Antibody variants against a Synchytrium endobioticum protein

The target is the NADH:ubiquinone oxidoreductase intermediate-associated protein 30 domain-containing protein of Synchytrium endobioticum.

Target sequence: MKGGHLIGRPSMIVSVAVCKSCSSMRIVNDGGVAIFSGNLDVKALGGAGFASQRSTLLPPGQFYDVSGYNAIAIHILRGDGREYAFNIKNIEGERTPDGRVNSSIEYKTTFQTVKDQEGLYITKFRDFKPYYRGRPAEDAKPLDTSKITSFSIMCQSFFGKQEGYFELSILAISAVTDAWLRDNAPGGPRGV

Starting Fv, with heavy (HC) and light (LC) chains each numbered sequentially: VH: QVQLQQPGAELVRPGASVKLSCKASGYTSNKQFINWFKQRPDQGLEWIGRIDLEDGDTHYNQKFKDKAILTVDRSSSTAYMQLSSLTSEDSAVYYCTRELWHGIIPIIKDYWGQGTSVTVSS VL: DVVMTQTPLSLPVSLGDQASISCRSSQTVYELFGIYQLHWYLQKPGQSPKLLIYKNFIRASGVPDRFSGSGSGTDFTLKISRVEAEDLGVYFCSQSGKYPMTFGGGTKLEIK

Computed backbone of the complex, before any changes:
Amino acid sequence: MKGGHLIGRPSMIVSVAVCKSCSSMRIVNDGGVAIFSGNLDVKALGGAGFASQRSTLLPPGQFYDVSGYNAIAIHILRGDGREYAFNIKNIEGERTPDGRVNSSIEYKTTFQTVKDQEGLYITKFRDFKPYYRGRPAEDAKPLDTSKITSFSIMCQSFFGKQEGYFELSILAISAVTDAWLRDNAPGGPRGV
Amino acid sequence: QVQLQQPGAELVRPGASVKLSCKASGYTSNKQFINWFKQRPDQGLEWIGRIDLEDGDTHYNQKFKDKAILTVDRSSSTAYMQLSSLTSEDSAVYYCTRELWHGIIPIIKDYWGQGTSVTVSS
Amino acid sequence: DVVMTQTPLSLPVSLGDQASISCRSSQTVYELFGIYQLHWYLQKPGQSPKLLIYKNFIRASGVPDRFSGSGSGTDFTLKISRVEAEDLGVYFCSQSGKYPMTFGGGTKLEIK
């Protein structure tokens, strides 16, 4: 199948938790499922808590190149009814002498899960919106899908609208083409 | 909570027709299909076809295209399967299942009706 | 059509034994995002089939962890680590990735 490219298999999701809230990514079912879980602490920063997990950074000068694809497809085995974000970066922030990493533009989409239900959440790359430090970045360059440095998944508090324990079970995150999506529509031919 | 209701049994004569019902309850915004299966004693399951509960679009197993007609009453969320020209080979338990989809992903859950036992005898 | 062949047809066991059931397909089972559209059911007399394992390895709700599914390509296996009386019945594998959807012929798990 040429229309789909698996970006984040459970065995390929490696995280460094960089957040005010705690999170983890666990691999279960012999590497078939990734569980993103943690606790949103809304008391920090006036209720602006979040937790995230990011793909492993590539060596300098190397990129993920998905320029042959049109969309991200996020395949969730089991949601908890919360809203999550998926972020893409073209540029990582520079590391300061004290070991911190400066902010950089992230291109964001969100998806609303359903409690205890499997789901597929598709966002066209052109529909990802740029943010800098949590605010819209209207002057950002268009997302360059040939020069992606990292992907991340995030649970945000939305200023207290979501708090406490969260858990999201993930089967796959893929880049897909419009042609692949048409060929695999519900009720149509299967797997031809 | 999603449930499927089927009548328990039908006794019919050879050459007649029978119309089996499968009533779905529980609202969903997901695209949904009713699949139909045949099981004769000591035999496995055979897929007959499926129907979209919203628009009535169908897909049949070629083996059953001249035997079964699937229809839907959208207002009552009831799918029907009419079996025609009945013979003893049509005596079986007939199950309906509810298949939900989220985008291009079939959501696999245990949504089986209890089955309707059809007996064709003179 | 994708033909599903189960072995053995009958599997006599003692309670507490491990059981292993094989399902072979005539064609590679369809993968959606690398996930095989292959499922396992248990049917007891007079009852509807009950889903045990779906998409090759995912246990359905309420299914004990003594049940596991694995396999790839054309060869798939259901394992029961310690058979209990409630596990007795007929097991079916099925594929839902290509029309017509097809089932294996069944494996009867029964007491020796």

All structures here are computed rather than measured, so read every effect on binding as a prediction.

The first mutant carries LC K55I. LC Lys55, in CDR-L2, forms a salt bridge with the target's Glu118. The variant is predicted to bind far less tightly than the starting design, which remains the working design. No reliable pose emerges. Isoleucine cannot pair with a carboxylate, so leaving Glu118 without its partner is the likely cost.

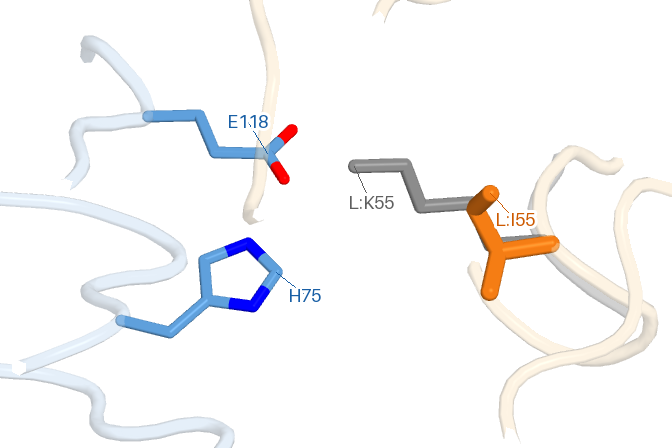
LC K55I laid onto the earlier pose near target His75 and Glu118, with the old side chain gray, the new one orange and target residues blue. Only one of the repeated predictions is pictured each time, with dashes for its possible hydrogen bonds; some don't hold up in repeat predictions, and the text doesn't count them.

HC G103Q adds a side chain in CDR-H3, where glycine only grazes the target's Pro186. The swap reinforces the modeled interaction and enters the working design. HC Gln103 packs against target Leu120, and LC Phe57 gains contact with target Leu171. The added packing probably outweighs the loss of hydrogen bonds to target Asp116 and Gln117.

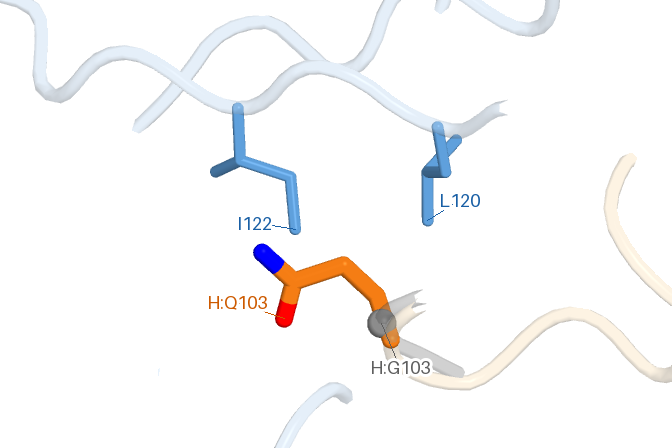
HC G103Q beside target Leu120 and Ile122.

The next mutant combines HC N30Q with LC L32M, F33L and Y99T. In CDR-L1, LC Leu32 rests on target Trp180, and LC Phe33 covers Ala73, Leu120, Ser174, Val176 and Trp180. The other two residues hardly reach the target. Predicted affinity stays about the same, and the swaps are dropped. LC Leu33 keeps only target Leu120 and Trp180, while LC Met32 extends to Asn184. Both remain hydrophobic, and gains may offset losses.

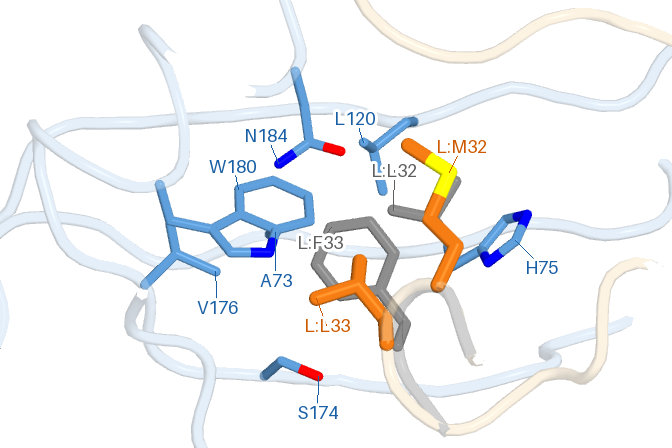
LC F33L and L32M near target Leu120, Trp180 and Asn184.

HC I108Q is then tried with LC Y36S, Y54K and K55I. LC Tyr54, a framework residue, brushes target Leu77 and Glu118, and LC Lys55 holds the salt bridge. HC Ile108 and LC Tyr36 make no lasting contact. Per the model, the set probably boosts affinity, and all four swaps join the working design. LC Lys54 takes over the bridge to target Glu118, while LC Ile55 skims Leu171. This plausibly explains why K55I is now tolerated, although no single swap can claim the gain.

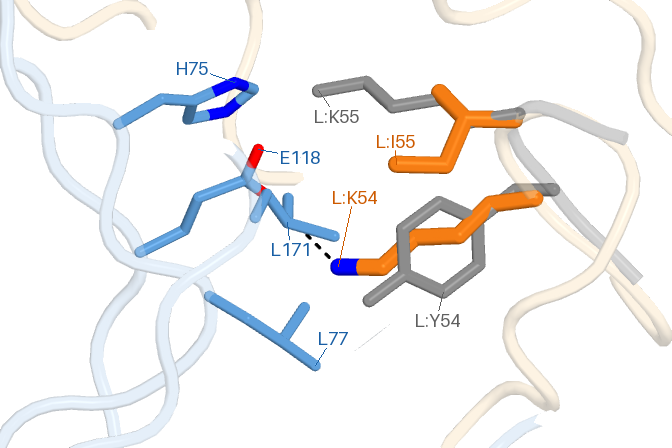
LC Y54K and K55I around target Leu77, Glu118 and Leu171.

Another mutant joins HC I104V to LC Y30H, K98M and Y99H. HC Ile104 packs against target Leu120, Trp180, Asn184 and Ala185, and LC Tyr30 hydrogen-bonds to Asn184. LC Lys98 and Tyr99 touch little or nothing. The complex is predicted to be much weaker than with the working design. The shorter HC Val104 loses target Leu120 while gaining Leu181, and LC His30 trades Asn184 for Arg190. Either shift could be responsible.

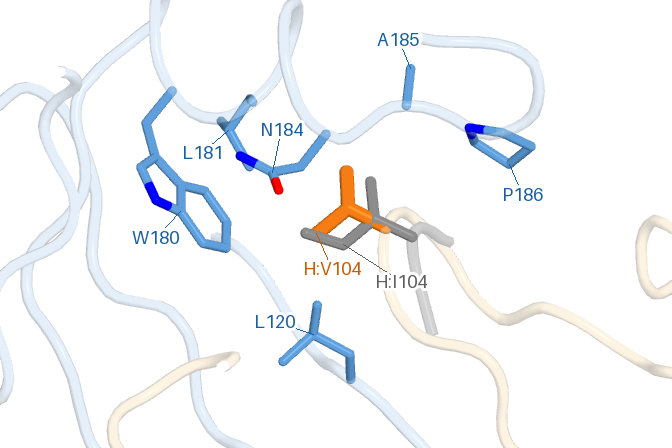
HC I104V among target Leu120, Trp180, Leu181 and Asn184.

HC F33R comes with LC Y30S, G34P and I35Y. HC Phe33 lies on target Pro186, LC Tyr30 bonds to Asn184, LC Gly34 grazes Arg9, and LC Ile35 packs on Leu171. These swaps severely undermine the modeled interaction and are discarded. The model cannot place the antibody with confidence. Charge at a nonpolar contact, a lost hydrogen bond, a stiffened loop and added bulk are all possible causes.

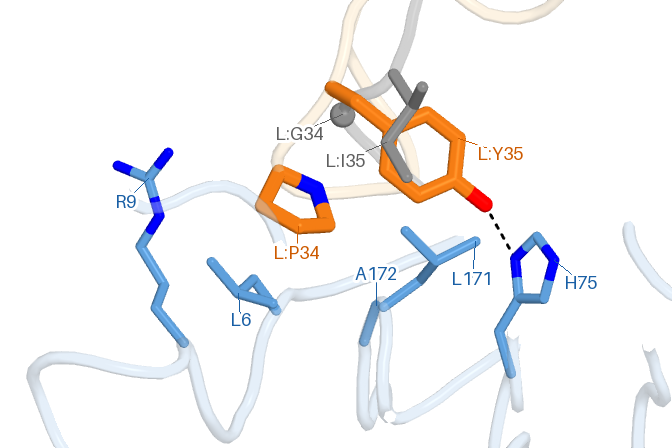
LC I35Y and G34P near target Arg9 and Leu171.

HC P106S and K109R both alter CDR-H3. HC Pro106 barely meets target Glu118, and HC Lys109 has no steady partner. Predicted affinity goes up, so both enter the working design. The contacts are essentially unchanged and do not explain the gain. Removing proline might let the loop settle more comfortably, but that is conjecture.

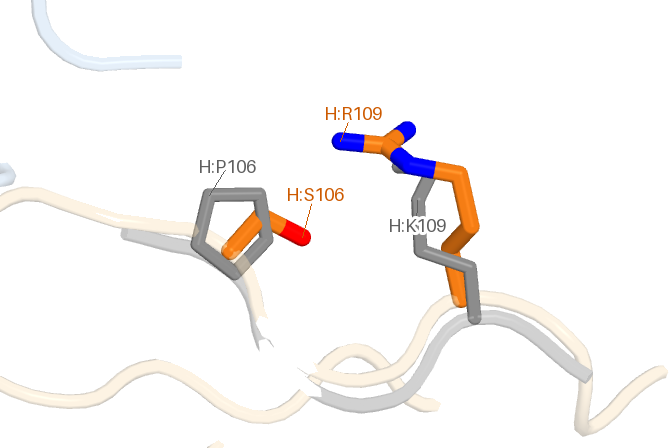
HC P106S and K109R, with no target residue close enough to draw.

HC I104L is paired with LC F57Y, I58H and Y99S. HC Ile104 sits between target Leu120 and the Trp180 helix. LC Phe57 and Ile58 share target Leu171, with LC Ile58 also on Leu77, and LC Tyr99 now lies against Gly191 and Val192. Per the model, the combination probably lowers affinity sharply, and it is set aside. No dependable pose results. The LC swaps make packing residues more polar and leucine branches differently from isoleucine, but their effects cannot be separated.

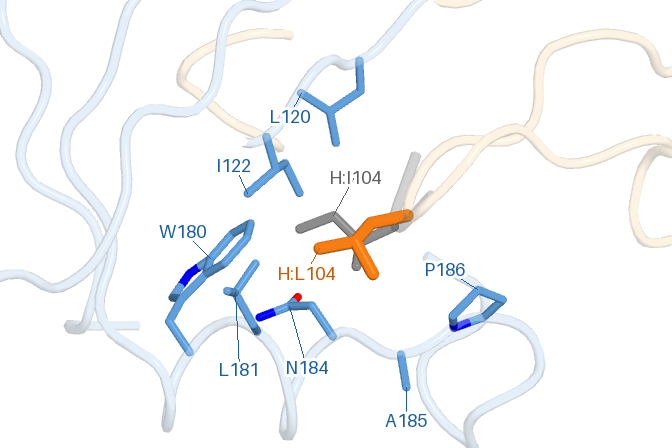
HC I104L among target Leu120, Ile122 and Trp180.

The next mutant has HC L100I and Q103G with LC K54Y and M101F. HC Gln103 packs on target Leu120 and Ile122, and LC Lys54 pairs with Glu118. HC Leu100 and LC Met101 lack steady contacts. This variant is expected to bind less tightly than the working design, which stands. HC Gly103 merely brushes target Pro186, and LC Tyr54 barely reaches Glu118. Giving up both the packing and the salt bridge is the likely reason.

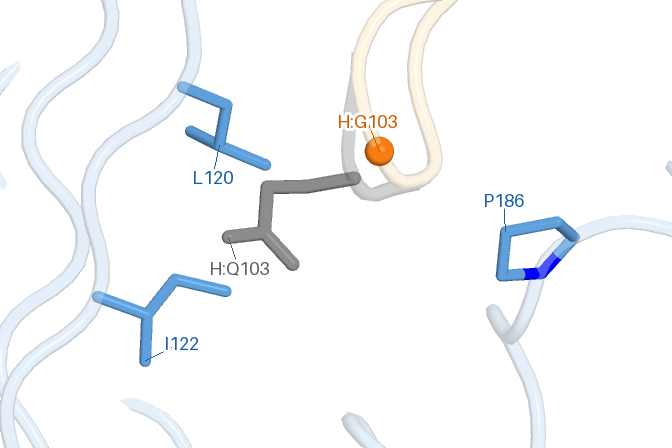
HC Q103G near target Leu120, Ile122 and Pro186.

HC S106P and I107Y are combined with LC Y30F and F33A. HC Ser106 grazes target Glu118, and HC Ile107 packs on Gln117 and Glu118. LC Tyr30 bonds to target Asn184 and leans on Arg190, while LC Phe33 covers the patch beside Trp180. The computed interaction is badly undermined, and nothing is kept. There is no trustworthy pose. Alanine would leave that patch largely bare and phenylalanine lacks the bonding hydroxyl, though the HC swaps may also contribute.

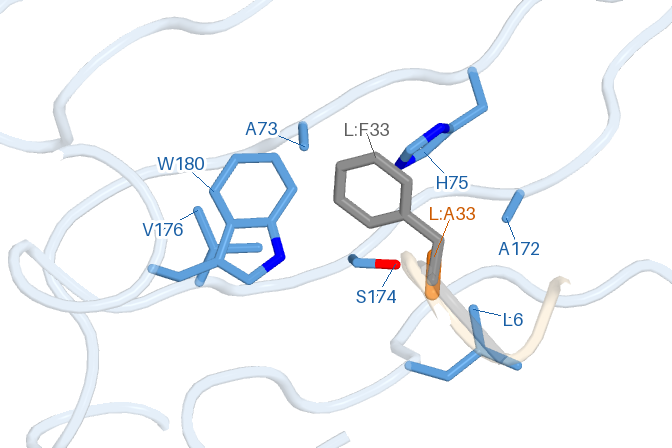
LC F33A facing target Ala73, Ser174, Val176 and Trp180.

LC L32F, on its own, enlarges a residue that rests on target Trp180. Predicted affinity goes down, so leucine stays. LC Phe32 reaches target His75 and Leu120 as well, but its neighbor LC Phe33 loses Ala73 and Leu120 and shifts toward Gly4 and Val176. The rigid ring seems to displace that neighbor, so a wider reach need not mean a better fit.

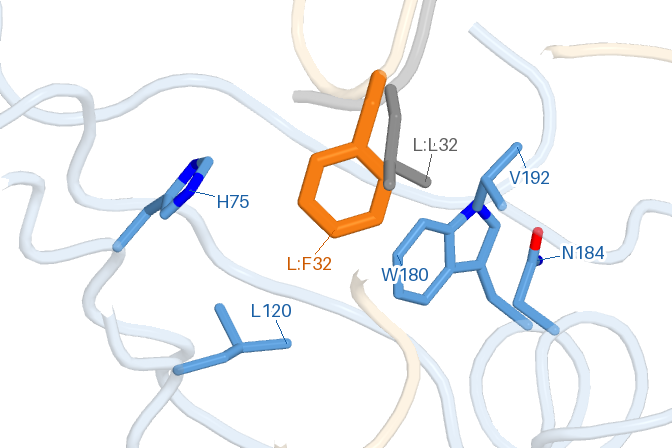
LC L32F beside target His75, Leu120 and Trp180.

LC F33K replaces the ring that packs on target Ala73, Leu120, Ser174 and Trp180. Per the model, it probably lowers affinity greatly, and the working design keeps phenylalanine. No convincing pose is found. Leucine was tolerated here alongside other swaps, which suggests that the trouble is burying a charge against a mostly nonpolar surface.

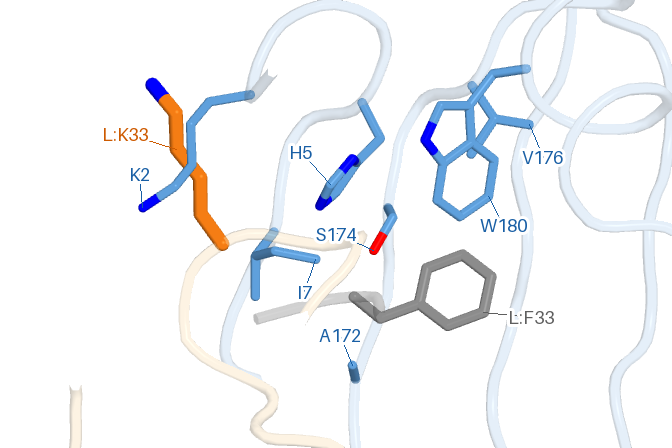
LC F33K laid onto the earlier pose near target Ser174, Val176 and Trp180.

LC G34S changes a CDR-L1 residue that currently has no stable target contact. The variant is predicted to bind about as tightly as the working design and is not adopted. LC Ser34 just brushes target Leu6, and LC Lys98 picks up Gly191. There appears to be room for a small side chain, with little to gain.

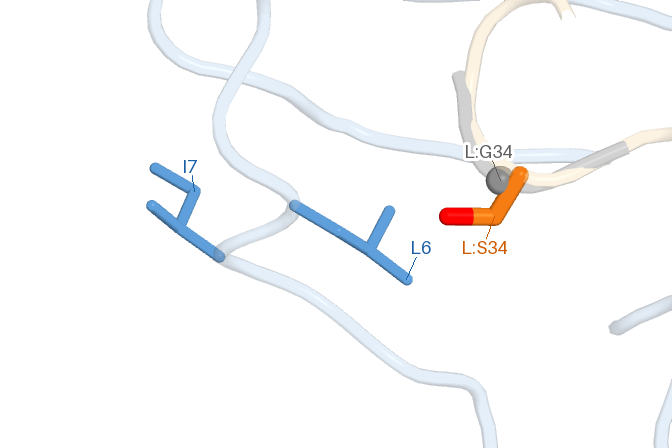
LC G34S near target Leu6 and Ile7.

HC Q103G is tried with LC I58V. HC Gln103 lies against target Leu120 and Ile122, and LC Ile58 spans Leu77 and Leu171. The pair undermines the modeled interaction and is dropped. HC Gly103 gives up its packing, and LC Val58 retains only target Leu77. The earlier gain from G103Q alone points to the glycine, although the shorter valine may add to the loss.

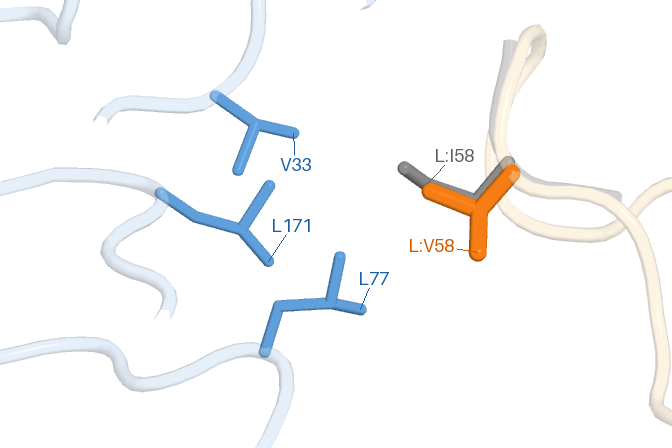
LC I58V near target Val33, Leu77 and Leu171.

LC K54H and M101I alter, respectively, the salt-bridge partner of target Glu118 and a residue without steady contact. Predicted affinity stays roughly the same, leaving the working design unchanged. LC His54 hydrogen-bonds to target Glu118, and LC Ile101 remains uninvolved. A well-placed hydrogen bond can apparently stand in for the salt bridge.

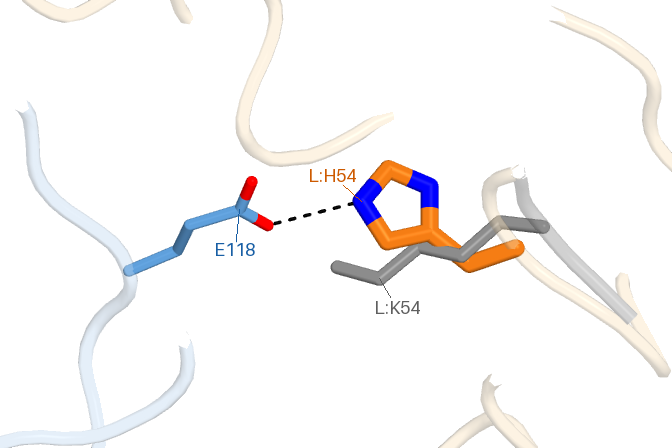
LC K54H beside target Glu118.

The best design overall carries HC G103Q, P106S, I108Q and K109R with LC Y36S, Y54K and K55I. It is predicted to bind far better than the start, with a confidently modeled interface.

Final sequence: VH: QVQLQQPGAELVRPGASVKLSCKASGYTSNKQFINWFKQRPDQGLEWIGRIDLEDGDTHYNQKFKDKAILTVDRSSSTAYMQLSSLTSEDSAVYYCTRELWHQIISIQRDYWGQGTSVTVSS VL: DVVMTQTPLSLPVSLGDQASISCRSSQTVYELFGISQLHWYLQKPGQSPKLLIKINFIRASGVPDRFSGSGSGTDFTLKISRVEAEDLGVYFCSQSGKYPMTFGGGTKLEIK

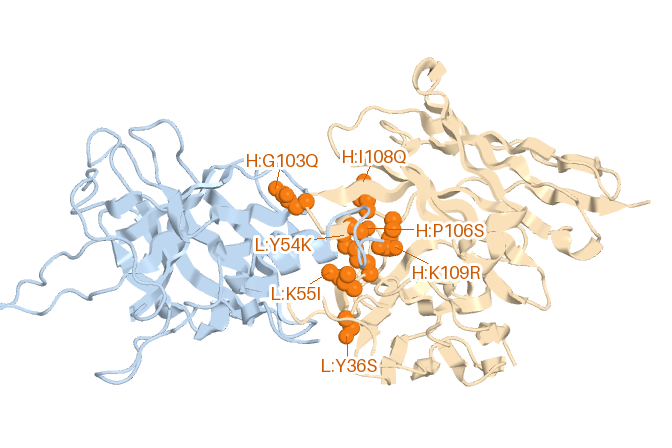
The final complex, with the target pale blue, the binder pale orange and side chains that differ from the start as orange spheres.

The predictions favor a binder that covers the target's nonpolar surface around Leu120 and Trp180 and gives Glu118 a polar partner. CDR-H3 carries much of the interface. HC His102 hydrogen-bonds to the backbone of target Leu120, and HC Gln103, Ile104 and Ile105 pack around that residue, with glutamine preferred to glycine at HC 103. From CDR-L1, the modeled target favors a hydrophobic residue at LC 33, phenylalanine or perhaps leucine, next to leucine or methionine at LC 32. Target Glu118 is served by lysine at LC 54 or 55, or by histidine at LC 54.

HC Ile104, LC Tyr30 and the nonpolar LC Ile35, Phe57 and Ile58 around target Leu171 look worth keeping, though they were changed only in combinations. The clearest things to avoid, according to the predictions, are leaving target Glu118 unpartnered, putting lysine at LC 33 and crowding LC 32 with an aromatic ring.